The starting design is a 69-residue minibinder directed at a BrnT family toxin from Nitrobacteraceae. Every structure and ranking here comes from prediction, with no affinity measured.

Target sequence: MAEDNSDFELLAPNGFEWDDVKSDANLVKHGITFDDASEVFYGPIVIRKSTRNNEERWLAIGISHDRLMSVIFTRRNDLIRIISARRPRPDEKRAYRNASMGRSAQGKD

Starting design: NPPIYLYEFHPIGKTLYVISARNDDDGVTIRIVNDKTGRILESGRYTHEEAPRELARYRALVAELALLQ

A model of the two together, with the target as the first chain:
């Protein structure tokens, strides 16, 4: 691997972690387990910073079970820690489509 | 605006090639990296107008690599 500036770089994940209680709550609230959410990291994926109080988190938008899904995560060592997962908001769907087409974030098309 | 990142994972044989595109206010940086070795096979910085065509070209480069397997 050519080592360059890697302030943020998504590598193929070595694995996932999560709080099982939070996964169960996510299933009740959103109909999504974190096991299902982890699948988005193996296909085309769009990532952006998620603005949260005093903590940097990331939003992944990708496909699991033929459905688009938004996954909030952080990196912990070489693992991806899944924090929550839900259906994407309209702007998140647009971001996924635009990035997949190589289009500007300015939304001109 | 914060950047938006696209990653595409292209397994070819025993190797994983990753196309990345970082879209920010000034343009788009697109790369192909051999994830196993870290080697950058192609990299460029493009205007937002150029980026859709360039991303398609990067995908074609990866498809060509698959033919060499």
């Amino acid at each position: 691997m050519a080592e360059d500036n890697s302030d943020f770089e998504l590598l193929a994940p070595n694995g996932f972690e999560w709080d099982d209680v939070k996964s169960d709550a996510n299933l009740v609230k959103h109909g999504i387990t974190f096991d299902d959410a982890s699948e988005v990291f193996y296909g085309p994926i769009v990532i952006r910073k998620s603005t949260r109080n005093n903590e940097e988190r990331w939003l992944a938008i990708g496909i699991s079970h033929d459905r688009l899904m938004s996954v909030i995560f952080t990196r912990r060592n070489d693992l991806i820690r899944i924090i929550s997962a839900r259906r994407p908001r309209p702007d998140e769907k647009r971001a996924y489509r635009n990035a997949s087409m190589g289009r500007s974030a300015q939304g001109k098309d | 605006n914060p950047p938006i990142y696209l990653y595409e994972f292209h397994p070819i044989g025993k190797t994983l090639y990753v196309i990345s595109a970082r879209n920010d206010d000034d343009g788009v940086t697109i790369r192909i990296v051999n994830d196993k070795t870290g080697r950058i096979l192609e990299s460029g910085r493009y205007t937002h107008e150029e980026a859709p065509r360039e991303l398609a070209r990067y995908r074609a480069l990866v498809a060509e690599l698959a033919l060499l397997q």

The binder's first strand pairs with a target strand, with backbone hydrogen bonds from Y5 to target I47 and from Y7 to target I45. Both tyrosines also rest against target F8. Binder L6, N23, H48, P52 and R59 meet a second patch, target A99 to S104, and R31 forms a salt bridge with target D4. Residues belong to the binder unless marked as the target's.

## Round 1: H48S

H48, a loop residue lying against target S104, becomes serine. The variant ranks far lower than the starting design and cannot be placed reliably on the target. Serine may be too small to supply the contact surface of the histidine ring.

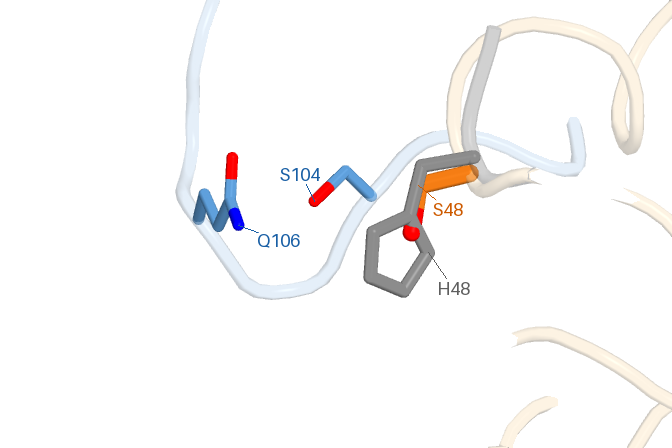
H48S overlaid on the earlier pose, with the old side chain in gray, the new one in orange, and target S104 and Q106 in blue. These views use one predicted model apiece and draw its polar contacts as dashes; the text counts only contacts that most of the models share.

## Round 2: Y5E and H48N

Glutamate replaces Y5, which covers target F8 and I47, and asparagine replaces H48 beside target S104. The pair is predicted to diminish binding sharply. No dependable pose emerges, and the loss of either ring could be responsible.

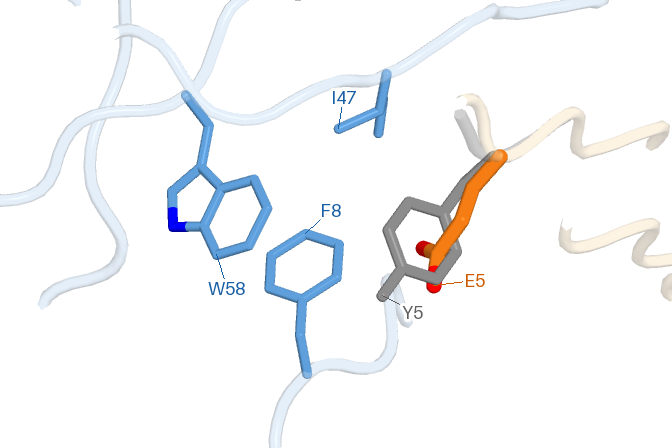
Y5E overlaid on the earlier pose, with target F8, I47 and W58.

## Round 3: L55F

In the helix, L55 only grazes target A99 to G102. With phenylalanine there, the design ranks far lower. Its placement is uncertain, so contacts offer no explanation, though the larger ring may crowd this stretch.

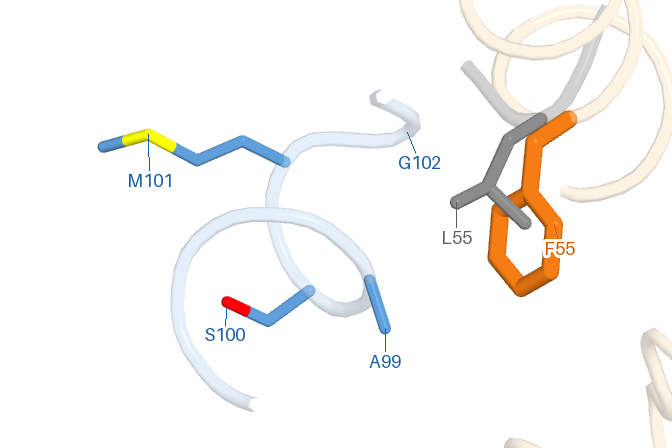
L55F beside target A99, S100, M101 and G102.

## Round 4: F9P

F9, on the first strand against target L10 and I45, becomes proline. The variant ranks higher and becomes the running best. P9 sits against target G43 and P44, in the loop leading into the paired strand. Its compact ring and restricted backbone probably suit that corner.

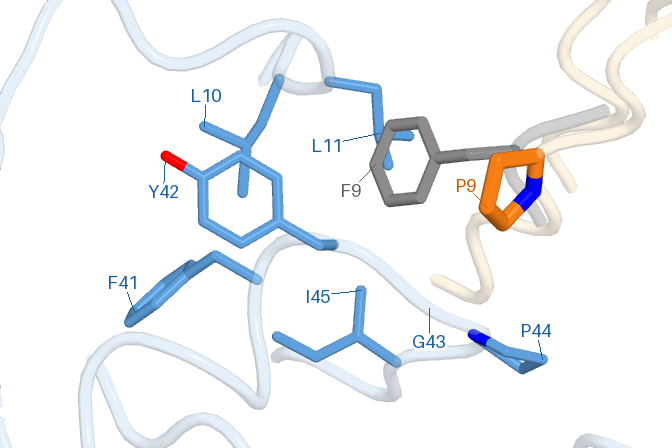
F9P with target L10, G43, P44 and I45.

## Round 5: L61I

Isoleucine replaces L61, a helix residue without lasting target contact. The ranking is essentially unchanged, and the mutation is not kept. I61 also stays off the interface, and the loss of a hydrogen bond from N23 to the backbone of target R103 has little apparent cost.

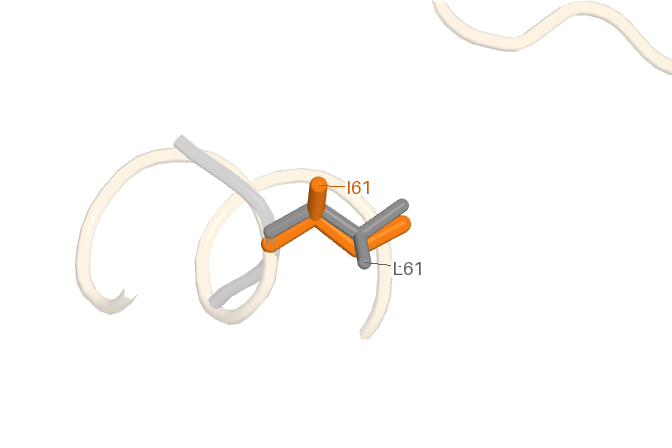
L61I, with no target residue near enough to show.

## Round 6: L6K and R59K

Lysines replace L6, which touches target A99 from the first strand, and R59, which hydrogen-bonds to the backbone of target S100 from the helix. This variant ranks far lower than the running best, and its pose is unresolved. A charge may be poorly tolerated at position 6, or lysine may fail to reproduce the arginine's bond.

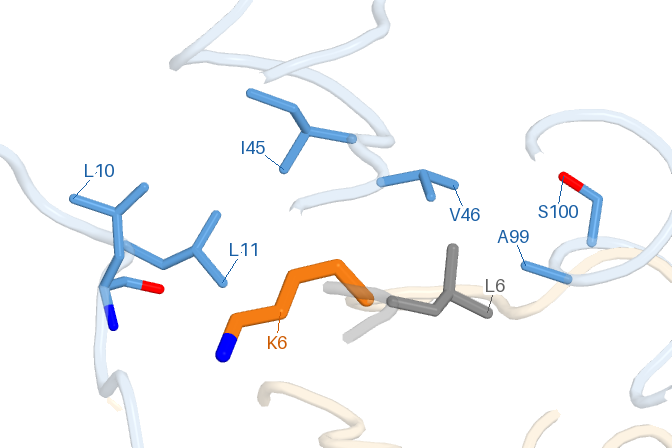
L6K overlaid on the earlier pose, near target V46, A99 and S100.

## Round 7: Y5E

Y5, lying over target F8 and I47, now becomes glutamate on its own. The mutation is predicted to diminish binding greatly. E5 keeps the backbone bond to target I47 but loses the packing, which suggests that strand pairing needs the support of a side chain covering these hydrophobic residues.

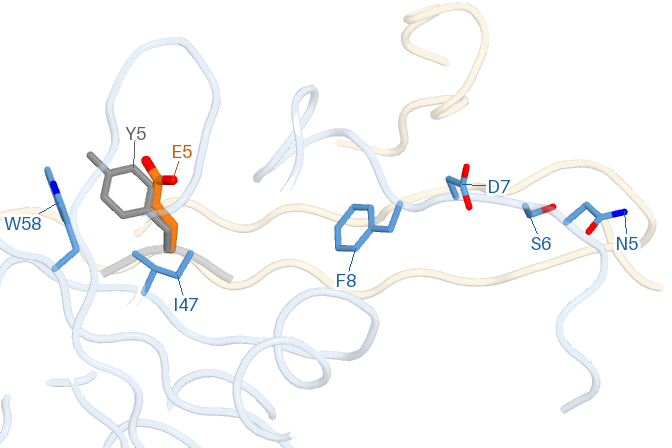
Y5E among target S6, D7, F8 and I47.

## Round 8: L6F and D35A

L6, touching target A99, becomes phenylalanine, while D35, a loop residue that brushes target A12, becomes alanine. Together they are predicted to boost binding greatly, and both join F9P in the running best.

F6 spans target P44, A99 and S100, and A35 meets target L11, although N23 loses its bond to target R103. The ring may bridge the two patches, and alanine may suit a leucine neighbor better than a charged aspartate does. This round cannot divide the credit.

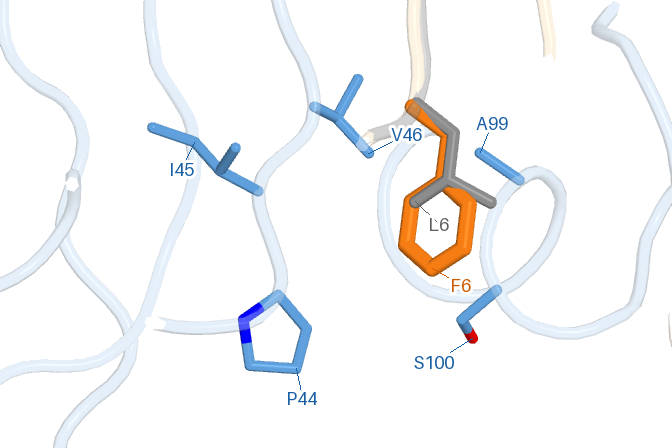
L6F with target P44, A99 and S100.

## Round 9: F6M and V18M

Methionines replace F6, set against target P44, A99 and S100, and V18, which touches target L11 from the second strand. The result ranks far lower. M6 retains only target A99, and M18 just skims target L10. The binder shifts, gaining a salt bridge from R22 to target D7 but losing contact between L55 and target G102. Either flexible side chain could be loosening the fit.

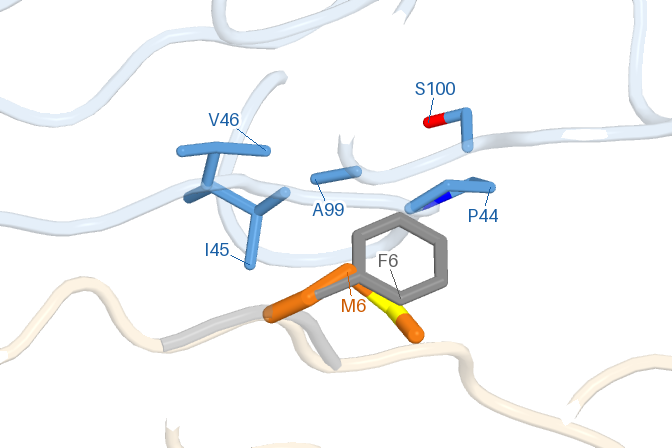
F6M near target P44, A99 and S100.

## Round 10: Y7T

Y7 packs against target F8, I45 and I47 and hydrogen-bonds to the backbone of target F8. Threonine in its place ranks lower. Only the backbone pairing with target I45 survives, so threonine appears to sustain the strand while being too short for the tyrosine's other contacts.

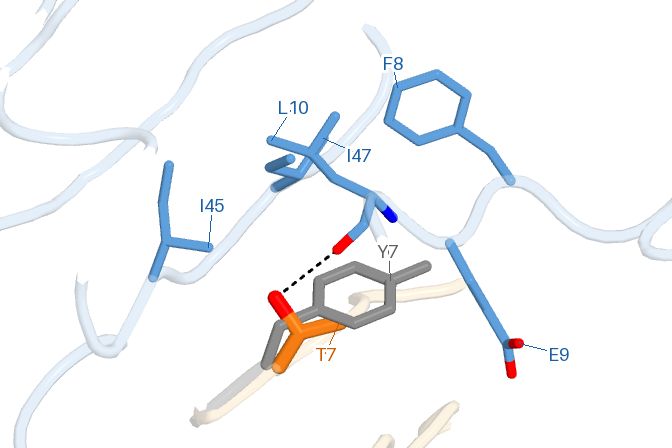
Y7T facing target F8, I45 and I47.

## Round 11: Y7R and P9Y

Arginine replaces Y7 over target F8, I45 and I47, and tyrosine replaces P9 beside target G43 and P44. The combination is predicted to diminish binding steeply.

Contacts remain plentiful and do not readily explain this. R7 bonds to the backbone of target F8 and L11 and touches target F8, E9 and I45. Y9 bonds to the backbone of target L11 and meets target Y42 and G43, while N23 regains its bond to target R103. The lost side-chain packing on target I47 and P44 may outweigh these gains.

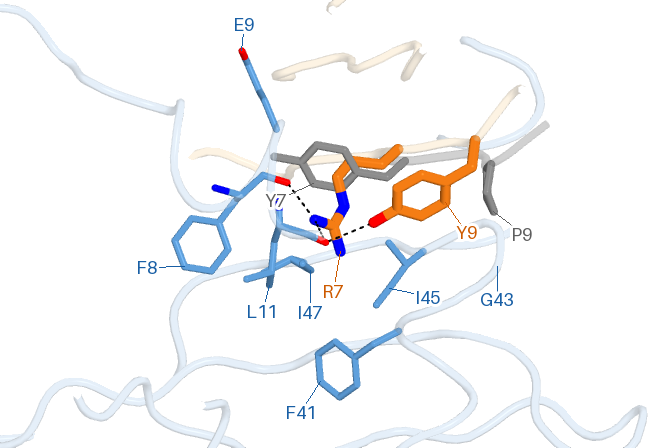
Y7R and P9Y with target F8, E9, L11, G43, I45 and I47.

## Round 12: I4L and N23S

I4, on the first strand and loosely touching target V46 to R48 and A105, becomes leucine. N23, on the second strand at the edge of target R103 and S104, becomes serine. The design ranks about level with the running best, and neither mutation is retained. L4 settles against target V46 without evident benefit, and S23 only brushes target S104.

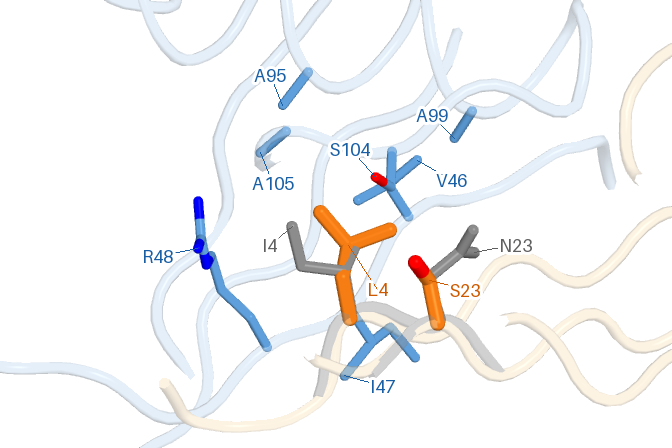
I4L and N23S near target V46, R48, S104 and A105.

## Round 13: F6L and K36A

F6, spanning target P44, A99 and S100, returns to leucine, and K36, a loop residue off the interface, becomes alanine. This pair ranks lower. L6 makes only glancing contacts, A36 makes no steady ones, and L55 no longer packs against target G102. Leucine may underfill the site, though an effect of K36A cannot be excluded.

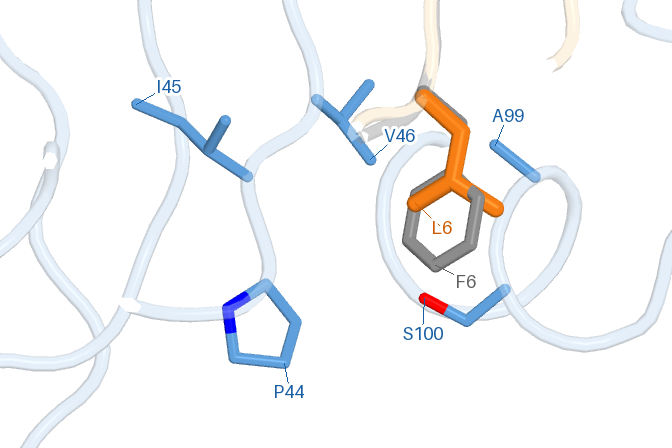
F6L with target P44, I45, V46, A99 and S100.

## Round 14: F6H

Histidine replaces F6 between target P44, A99 and S100. This single mutation is predicted to diminish binding sharply. H6 touches target V46 and A99 but gives up target P44 and S100. The site seems to favor a large nonpolar ring over a smaller, polar one.

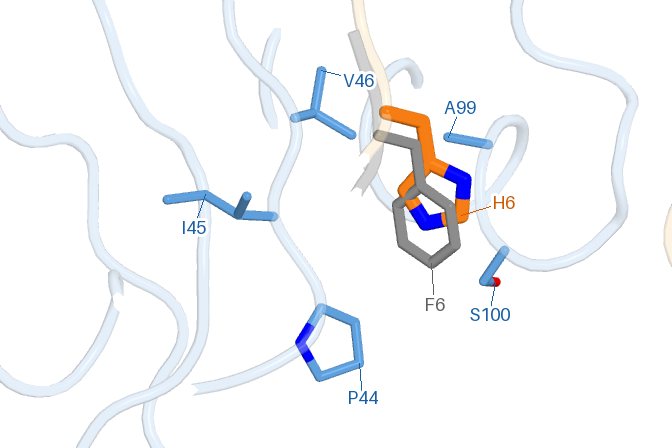
F6H beside target P44, V46, A99 and S100.

## Round 15: Y7K and D25E

Y7, against target F8, I45 and I47, becomes lysine, and D25, a loop residue grazing target Q106, becomes glutamate. The variant ranks lower. K7 keeps the strand pairing but trades the tyrosine's side-chain contacts for target L11. E25 stays marginal, and N23 recovers its bond to target R103. Loss of the ring is a plausible cause, as with Y7T, but is not isolated here.

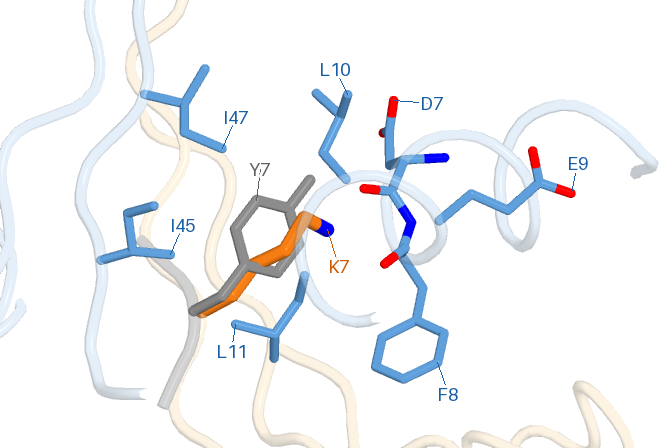
Y7K among target F8, L11, I45 and I47.

## Round 16: N23F and L61I

N23, in faint contact with target R103 and S104, becomes phenylalanine, and L61, away from the interface, becomes isoleucine. The pair is predicted to boost binding, and both enter the running best. F23 lies along target A99, G102, R103 and S104, while I61 still has no stable contact. Since L61I alone is neutral in round 5, the gain probably comes from the ring's broad contact with this target segment.

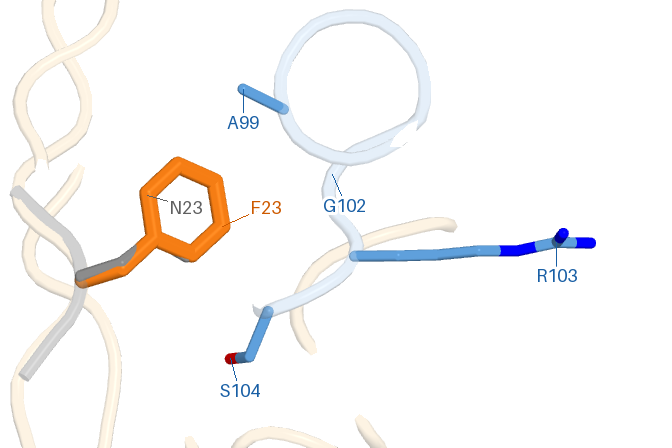
N23F with target A99, G102, R103 and S104.

## Round 17: Y5V and A51N

Valine replaces Y5, which now packs against target D7, F8 and I47 and bonds to the backbone of target S6 and F8. Asparagine replaces A51, a helix residue just reaching target G102. The design ranks far lower.

V5 keeps only the strand pairing, while N51 touches target G102 and bonds to its backbone. Y7 loses its packing on target F8, and F23 exchanges target G102 and R103 for target A105, although I4 gains target R48 and F6 gains target V46. Losing the tyrosine is probably costly, as in round 7, but N51 may also displace F23.

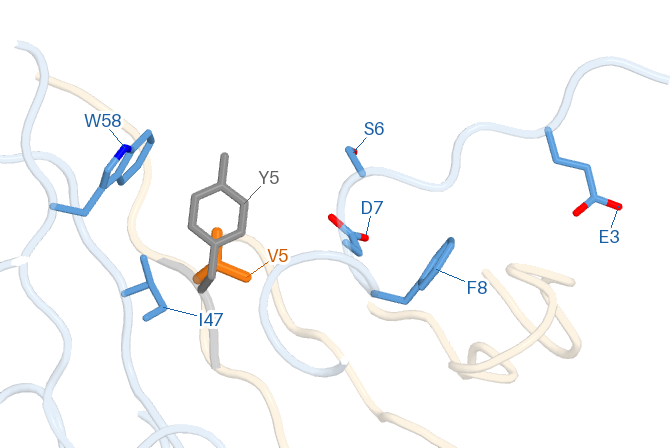
Y5V near target S6, D7, F8 and I47.

## Round 18: P9F and A51N

P9, against target G43 and P44, reverts to phenylalanine, and A51, skimming target G102, again becomes asparagine. These mutations are predicted to diminish binding greatly.

F9 meets target Y42 and G43, and N51 again packs against and bonds to target G102. The binder moves, bringing P2 and I4 to target Q106, while Y7 loses its bond to target F8 and its packing on target L10. F23 once more leaves target G102 for target A105. Bulk at position 9, competition for target G102, or both could be responsible.

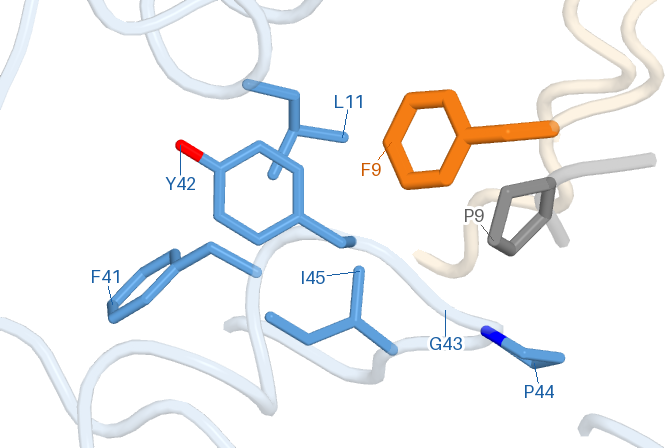
P9F beside target Y42, G43 and P44.

## The final design and what the target favors

The round 16 design is the best overall. It carries L6F, F9P, N23F, D35A and L61I, ranks far higher than the start, and has a confidently predicted interface.

Final design: NPPIYFYEPHPIGKTLYVISARFDDDGVTIRIVNAKTGRILESGRYTHEEAPRELARYRAIVAELALLQ

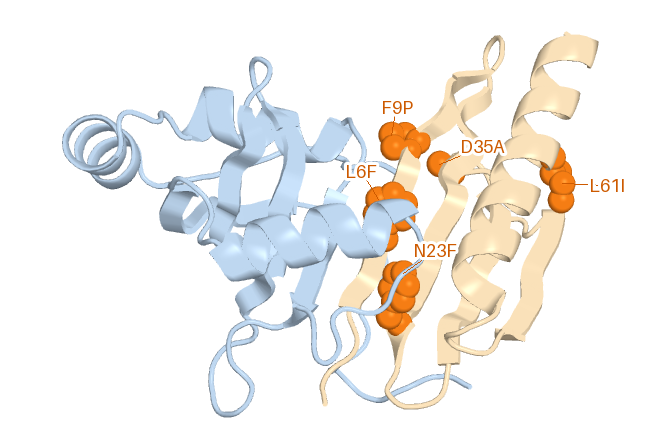
The final complex, with the target in pale blue, the binder in pale orange, and side chains that differ from the start as orange spheres.

The predictions favor a binder strand that pairs with target I45 and I47 and carries aromatic side chains at positions 5 to 7. Tyrosines at 5 and 7 cover the hydrophobic surface around target F8 and I47 while hydrogen-bonding to the nearby loop backbone. Phenylalanine at 6 links target P44 with target A99 and S100, and proline at 9 fits against target G43 and P44.

Along target A99 to Q106, the favored arrangement has phenylalanine at 23, histidine at 48 and leucine at 55, with further contacts from P52 and R59. Small nonpolar V33 and A35 meet target L11, and R22 pairs with target D7. Positions 4 and 61 appear to accept either leucine or isoleucine.

The predictions argue against short or charged replacements for the tyrosines, smaller or polar residues at 6, serine at 48 and phenylalanine at 55. Aromatic rings at 9 fare worse than proline, and asparagine at 51 warrants caution, although it appears only alongside other mutations. Variants that add hydrogen bonds while giving up the first strand's close packing consistently rank lower.